# Mutations in a minibinder against a Sphingomonas ribonuclease regulator domain protein

The target was the regulator of ribonuclease activity B domain-containing protein from Sphingomonas.

Target sequence: MTDEQLAEHFAEDDTLLEHLAGDGDRHEIPRDVDVGFVGDPEKLEALADALEAQGWDADEVYEGDDGEHVLEVVREQAITRELIHALTAGMLQIAEKYGVTYDGWGCHLEAGTDH

Starting minibinder sequence: RDEDIYIFRSARDKTITVFRYLPDDEAEIASIYVNGKRLPLPDLSEELRERLQELAERFRDGDPKSFREFIALFRKLLQQ

In silico complex, binder last:
């Protein structure tokens, strides 16, 4: 992966974070962060084991309507810009190591209690 | 209020989808971004809008497969 490709991922992360901030998200509050991967089911299962060893909760690998196999993992964490860029970079790297494709991330808004 | 928003970035499709969860456990698509540009949503048929909303509601209820189905259906719409 080139530095330009990584920068595009970071720019898309920033767009998501900007939208959440505009709706009142407090990025420092931990929440469940969902991450998806697609690829060969045996490689996805090996990836799931590796991510579980790192503290992620992995769902069962399943086949979607398009015949593509999917792994979804979840971990509670904050979504500050630095943490999300680290998440994205780390997930792209481990996906390449296991020969699968990183498919993205998502979460709920966490506005917290205001004052 | 108002932890009623879920947002997801599809790295493969370069899309960001924002769901707003409504009272009565319904959900609606609040906005969609493709390659950083906001997509106007009025071109969806009523049937298709209802299907996407149903998938978003299933996703909120903890059905992870509906997330993939939503993105796959939406991807087909963007390519037409």
């Amino acid at each position: 992966m080139t530095d330009e490709q990584l920068a595009e991922h970071f720019a898309e992360d920033d767009t998501l974070l900007e939208h959440l901030a505009g709706d009142g998200d407090r990025h420092e509050i931990p929440r469940d962060v969902d991450v998806g991967f697609v690829g060969d089911p045996e490689k996805l299962e090996a990836l799931a084991d590796a991510l579980e060893a790192q503290g992620w909760d992995a769902d069962e690998v399943y086949e979607g309507d398009d015949g593509e196999h999917v792994l979804e993992v979840v971990r509670e964490q904050a979504i500050t810009r630095e943490l999300i860029h680290a998440l994205t970079a780390g997930m792209l790297q481990i996906a390449e190591k296991y020969g699968v494709t990183y498919d993205g991330w998502g979460c709920h808004l966490e506005a917290g209690t205001d004052h | 209020r108002d932890e009623d928003i879920y947002i997801f970035r599809s790295a493969r499709d370069k899309t960001i989808t924002v769901f707003r969860y409504l009272p009565d456990d319904e959900a609606e698509i609040a906005s969609i971004y493709v390659n950083g540009k906001r997509l106007p949503l009025p071109d969806l048929s009523e049937e298709l809008r209802e299907r996407l909303q149903e998938l978003a509601e299933r996703f909120r209820d903890g059905d992870p497969k509906s997330f993939r189905e939503f993105i796959a259906l939406f991807r087909k719409l963007l390519q037409q």

All structures and binding outcomes described here were computed, and no experimental measurement supports them.

Round 1. I5K changed binder Ile5, in the first strand, which lay against target Asp23 and Leu109 and shared a backbone hydrogen bond with Leu109. Predicted affinity was essentially unchanged, so the starting sequence remained the working design. Lys5 kept the backbone bond and formed a salt bridge with Asp23 but no longer packed against Leu109. The gain and the loss may have offset each other.

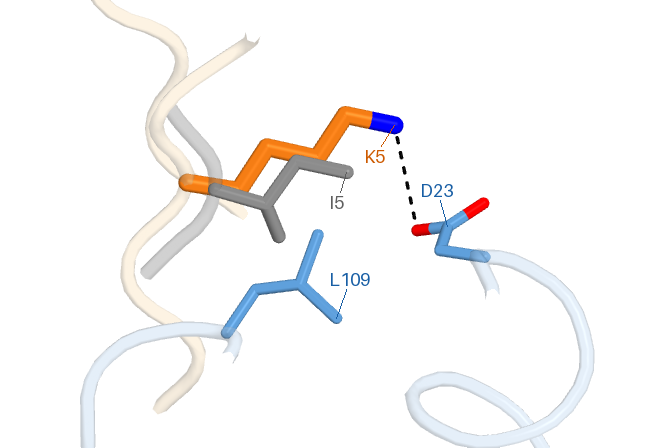
I5K near target Asp23 and Leu109, with the old side chain in gray, the new one in orange and target residues in blue. The close-ups each come from a single predicted structure, whose polar contacts are dashed; the text follows the consensus of the predictions, so the two can differ.

Round 2. Binder Ile7, in the same strand, nestled against target Leu16, His19 and Leu20 and paired its backbone with target Cys107. The mutation I7T was predicted to be harmless, but brought no gain and was not kept. Thr7 lost His19 while retaining both leucines and the backbone pairing. Threonine is β-branched like isoleucine, which probably let it preserve the strand and much of the packing.

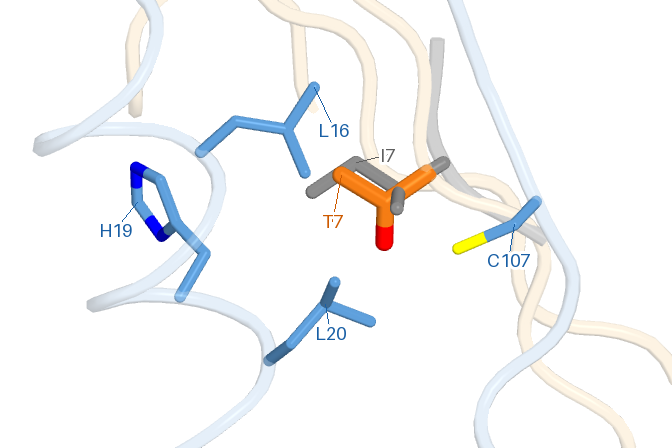
I7T with target Leu16, His19, Leu20 and Cys107.

Round 3. A11F replaced binder Ala11, a loop residue that rested on target Tyr102 and made a backbone hydrogen bond with target Asp103. Predicted binding was weaker, and alanine stayed. Phe11 kept those contacts and added packing against target His9 and Asp103, but binder Lys14 lost its salt bridge to target Glu8. Making room for the ring may have disturbed its neighbors.

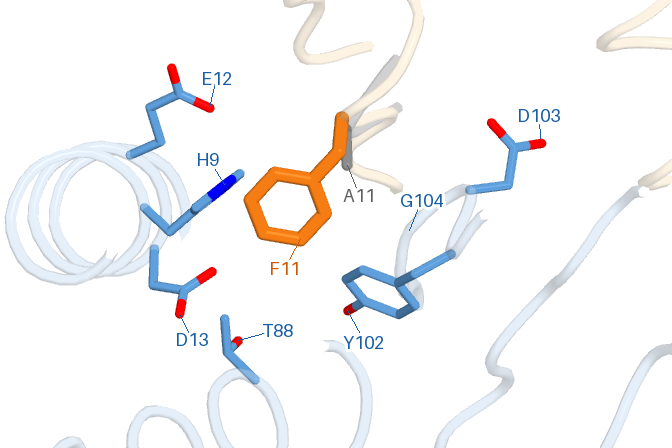
A11F among target residues including His9, Tyr102 and Asp103.

Round 4. A11L put leucine at the same loop position, beside target Tyr102 and Asp103. Predicted affinity decreased sharply, and the mutation was discarded. The complex could not be modelled reliably, so no new contacts could be assigned. Both replacements suggested that this site preferred a small residue, although size alone did not explain why leucine fared worse than the larger phenylalanine.

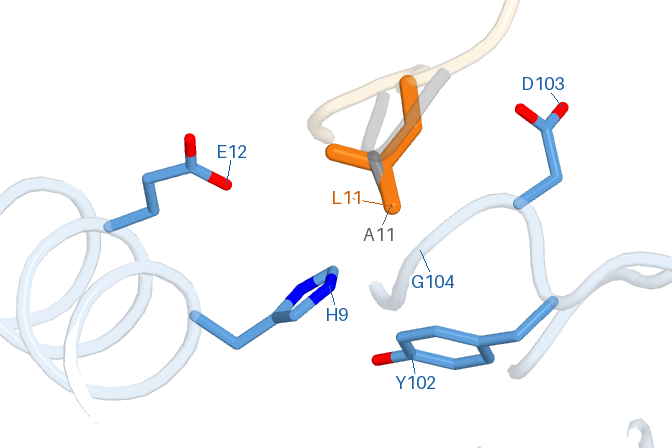
A11L with target His9, Glu12, Tyr102, Asp103 and Gly104.

Round 5. F59S altered binder Phe59, in the first helix, which had no consistent contact with the target. Predicted binding stayed about level, and the working design was left as it was. Ser59 only grazed target His108. The ring apparently contributed little to the interface in this design.

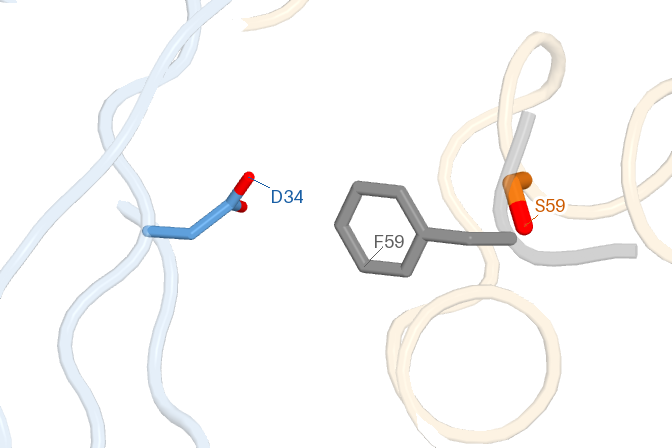
F59S shown with target Asp34.

Round 6. Binder Arg9, in the first strand, formed salt bridges with target Glu12 and Asp13, a hydrogen bond with target His9 and a backbone bond with target Trp105. The R9A variant was a poorer predicted binder and was set aside. Ala9 retained the backbone bond and touched target Leu16, but the polar side-chain interactions were gone. A long, positively charged residue likely suited this acidic stretch of target helix.

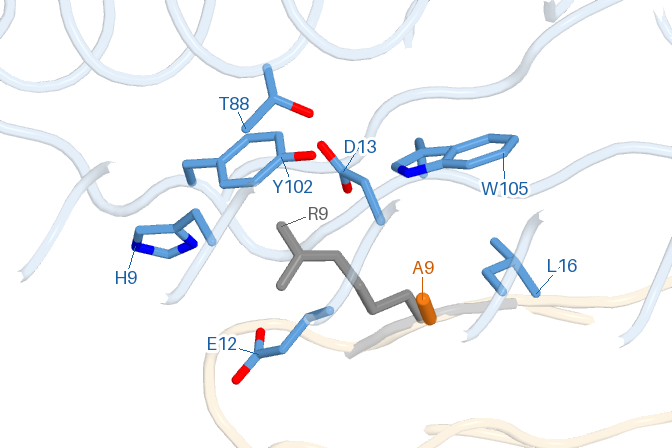
R9A among target residues including His9, Glu12, Asp13, Leu16 and Trp105.

Round 7. I16R changed binder Ile16, in the second strand, which packed against target Thr15 and Leu16. The mutation was expected to hurt binding and was not adopted. Arg16 still touched target Leu16 and made a hydrogen bond to target His19, but it left Thr15. The new polar bond probably did not compensate for losing a compact hydrophobic side chain against the helix.

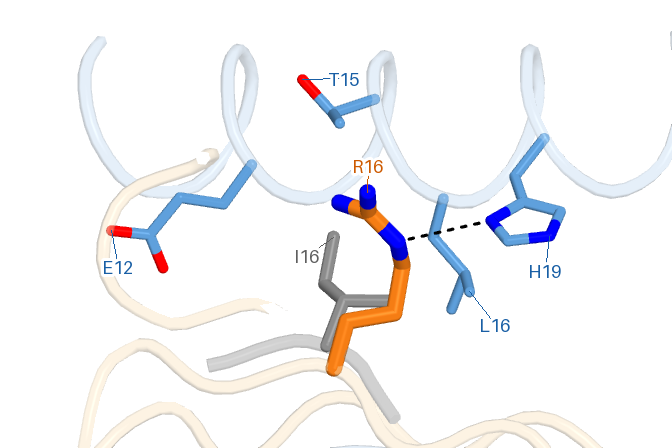
I16R with target Glu12, Thr15, Leu16 and His19.

Round 8. E3R reversed the charge of binder Glu3, a loop residue in marginal contact with target Leu109. The change was predicted to be neutral and was not carried forward. Arg3 likewise only brushed Leu109 and found no acidic partner, suggesting that charge mattered little at this edge of the interface.

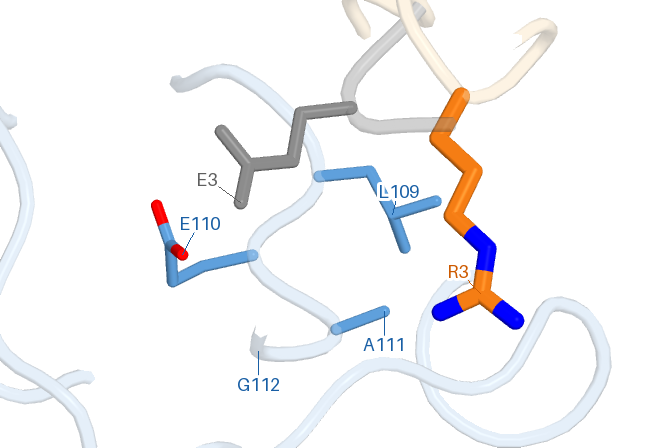
E3R beside target Leu109, Glu110, Ala111 and Gly112.

Round 9. S10W replaced binder Ser10, in the first strand, which made only glancing contact with target Asp103. Predicted affinity hardly moved, so serine was retained. Despite its bulk, Trp10 engaged Asp103 no more closely. Side chains alternate between the faces of a strand, and this one may have pointed away from the surface met by binder Arg9.

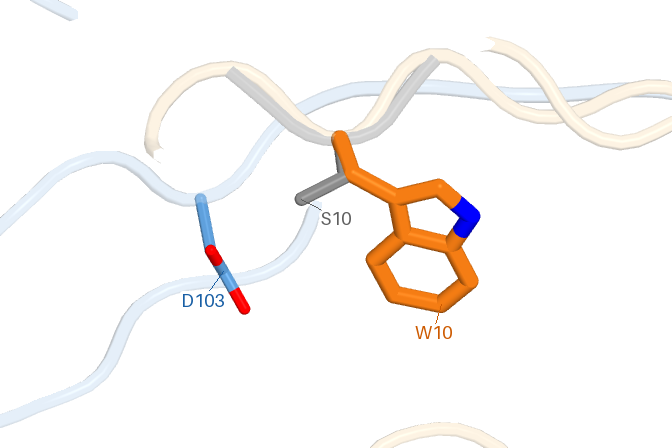
S10W next to target Asp103.

Round 10. I5V shortened binder Ile5, the strand residue lying against target Asp23 and Leu109. Predicted affinity increased, and this variant became the working design. Val5 kept both the packing and the backbone bond with Leu109 but no longer touched Asp23, while binder Arg9 gained a hydrogen bond to target Tyr102. That bond had also appeared with several neutral mutations, so the contacts did not clearly explain the gain. A smaller residue that favors strands may simply have fitted better.

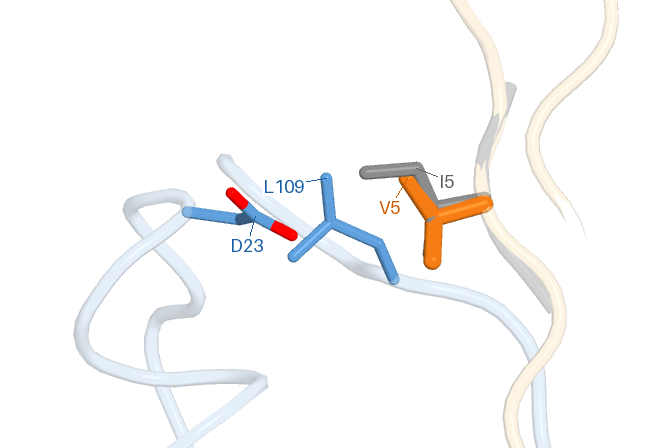
I5V with target Asp23 and Leu109.

Round 11. F8M, made in the design now carrying I5V, changed binder Phe8, a first-strand residue that skimmed target Leu16, Trp105 and Gly106. It was predicted to be harmful and was dropped. Met8 made the same faint contacts, but in the binder's second helix Phe67 and Arg68 lost interactions with target Glu72, and Arg68 bonded to the backbone of target Gly104. The Phe8 ring may have helped position that helix from within the binder.

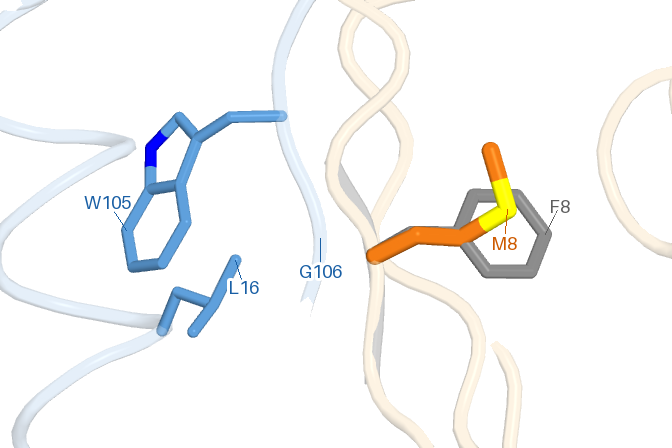
F8M near target Leu16, Trp105 and Gly106.

Round 12. Binder Arg12, in the loop after the first strand, lay across target Val38, Thr101 and Asp103 and formed salt bridges with target Glu68 and Asp103. With R12K, predicted binding was weaker, so arginine stayed. Lys12 kept the Glu68 bridge and had a backbone hydrogen bond to Asp103, but lost the packing and the Asp103 bridge. Charge alone seemed insufficient, probably because arginine's broad, flat guanidinium group can engage several partners at once.

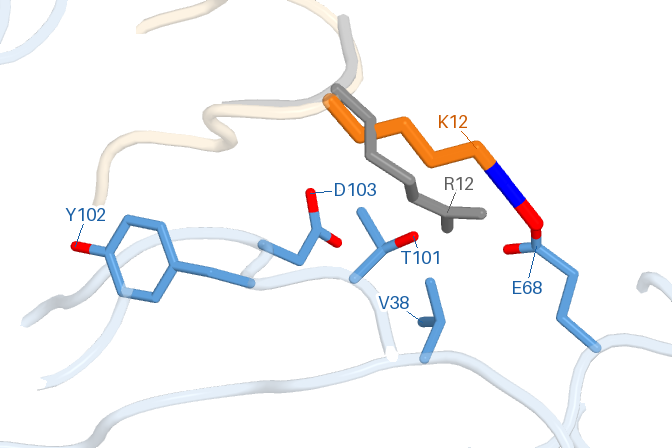
R12K with target Val38, Glu68, Thr101, Tyr102 and Asp103.

Round 13. K14L replaced binder Lys14, in the second strand, which formed a salt bridge with target Glu8. The variant was a much poorer predicted binder and was rejected. No dependable bound arrangement emerged, leaving the contacts of Leu14 unknown. Exchanging a charge pair for a hydrophobic group beside an acidic surface was a plausible cause.

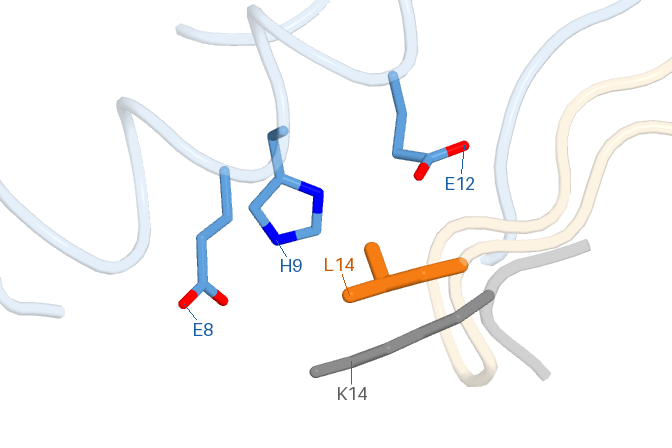
K14L beside target Glu8, His9 and Glu12.

Round 14. I71A trimmed binder Ile71, in the second helix, which only just reached target Asp103. Predicted binding was about the same, and the mutation was not taken up. Ala71 had no persistent contact with the target, so the original light touch appeared dispensable.

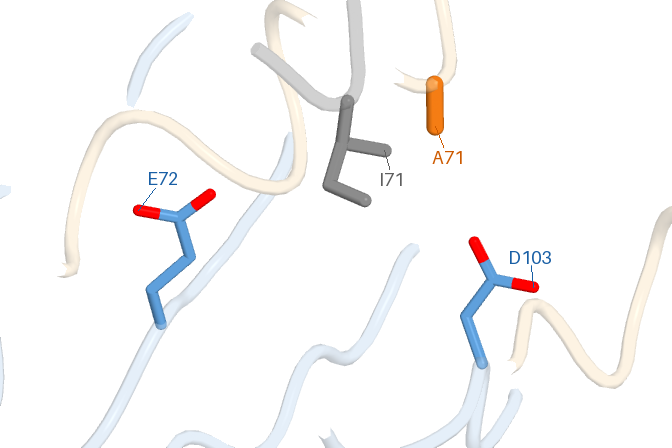
I71A with target Glu72 and Asp103.

Round 15. E69K reversed the charge of binder Glu69, a second-helix residue that grazed target Tyr62. The mutation was predicted to be helpful, and the working design became I5V+E69K. Lys69 packed against Tyr62 and made a backbone hydrogen bond with target Glu72. Glu69 had been close to target Asp65 in the starting model, so relief of repulsion may also have contributed, although the lysine formed no salt bridge.

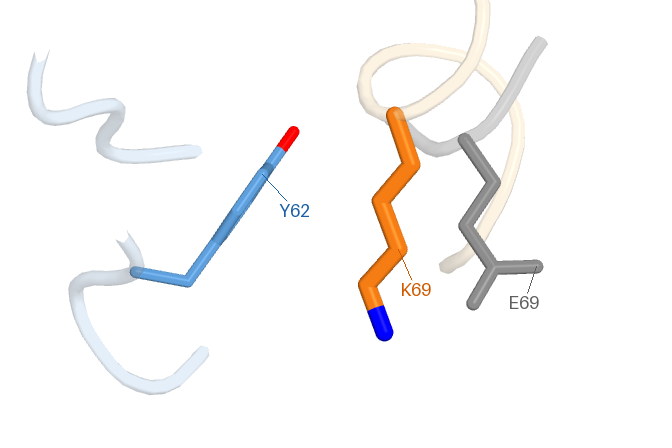
E69K next to target Tyr62.

Round 16. Y6L changed binder Tyr6, in the first strand, which hydrogen-bonded to target Asp34 and lay along target Gly106, Cys107 and His108. Predicted affinity decreased relative to I5V+E69K, and tyrosine was kept. Leu6 packed only against His108. A new salt bridge from binder Arg68 to Asp34 apparently could not make up for the missing ring and hydroxyl group.

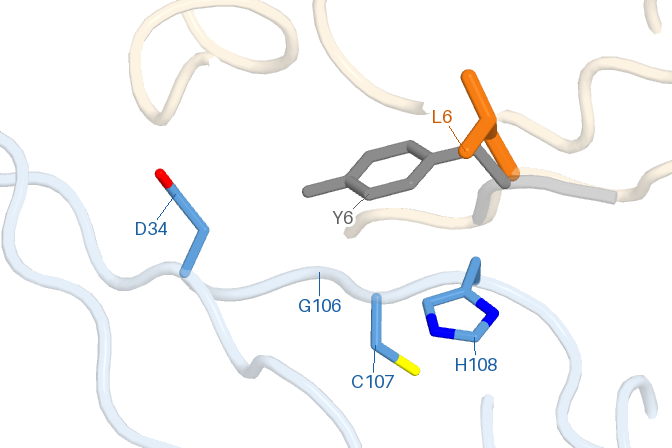
Y6L with target Asp34, Gly106, Cys107 and His108.

Round 17. Y6T substituted threonine for the same binder tyrosine, which spanned from target Asp34 to the target strand around Cys107. Predicted binding was far weaker, and the working design was unchanged. Thr6 scarcely reached target Cys107 and His108, while binder Tyr21 lost its hold on His108 and binder Arg51 lost its salt bridge to target Asp65. The order of tyrosine, leucine and threonine suggested that reach and packing surface mattered, and that a hydroxyl on a short side chain was no substitute.

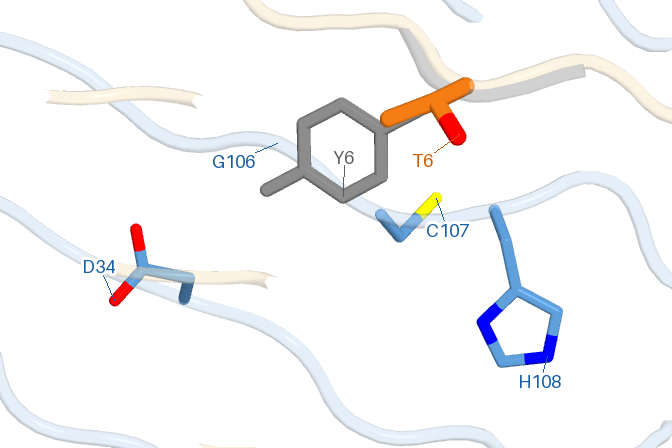
Y6T with target Asp34, Gly106, Cys107 and His108.

Round 18. Binder Arg20, in the second strand, formed a salt bridge with target Asp23 in the working design. R20M was expected to hurt binding severely and was not retained. Met20 made no lasting target contact, and binder Ala11 lost its backbone bond to target Asp103. Binder Arg9 and Arg12 also lost contacts, while the second helix gained others. The salt bridge may therefore have helped keep the whole sheet aligned on the target.

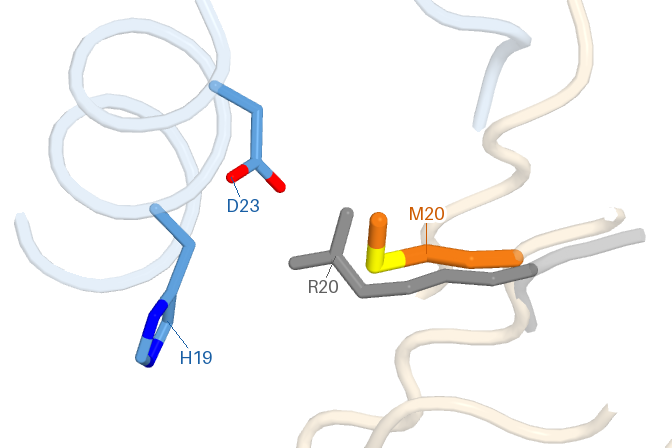
R20M near target His19 and Asp23.

Round 19. A72K lengthened binder Ala72, a second-helix residue in slight contact with target Asp65. The mutation was predicted to be harmful, and alanine remained. Lys72 formed a salt bridge with target Asp66, but binder Tyr21 lost its contacts with target His108, and binder Phe67 came away from target Asp34. The new charge pair may have shifted the binder at the expense of more useful interactions.

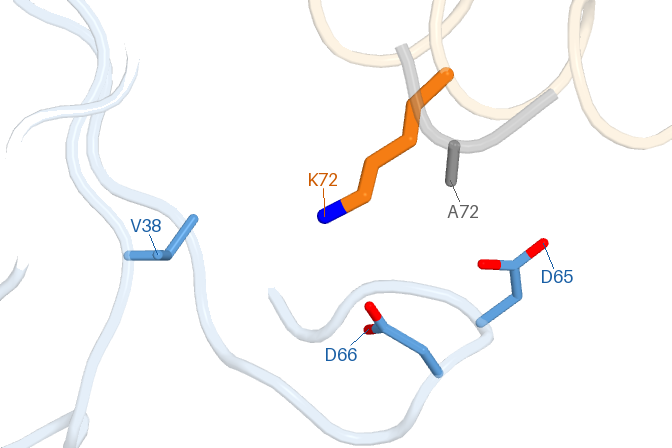
A72K with target Val38, Asp65 and Asp66.

The best design overall was I5V+E69K. It was a far better predicted binder than the starting sequence, and its interface was modelled with confidence.

Final sequence: RDEDVYIFRSARDKTITVFRYLPDDEAEIASIYVNGKRLPLPDLSEELRERLQELAERFRDGDPKSFRKFIALFRKLLQQ

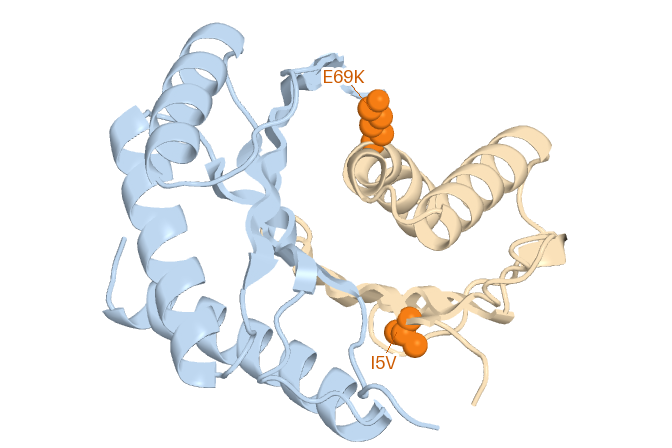
The whole final complex, with the target in pale blue, the binder in pale orange and the side chains changed by I5V+E69K as orange spheres.

Taken together, the predictions favored a binder whose first strand and following loop paired with the target backbone from Asp103 to Leu109, through binder positions 5, 7, 9 and 11. Along this segment they preferred valine at position 5, tyrosine at 6 to reach target Asp34 and cover the target strand, and a small alanine at 11. Position 7 accepted either isoleucine or threonine against target Leu16 and Leu20. Hydrophobic Ile16 of the binder suited the same target helix, and binder Phe8 was preferred over methionine despite little direct contact.

Around that core, the predictions favored positive side chains facing the target's acidic residues: binder Arg9 against target Glu12 and Asp13, binder Arg12 against target Glu68 and Asp103, binder Lys14 against target Glu8, and binder Arg20 against target Asp23. Lysine was also preferred to glutamate at binder position 69, beside target Tyr62. Binder positions 3, 10, 59 and 71 tolerated the replacement tried at each, without benefit.

The changes most strongly disfavored were leucine at binder position 11, threonine at 6, and uncharged replacements for binder Lys14 and Arg20. Adding positive charge was not a general route to stronger predicted binding, since it was neutral at positions 3 and 5 and harmful at 16 and 72. The predictions gave no reward for the new salt bridges at positions 5 and 72, both of which came with a loss of existing packing.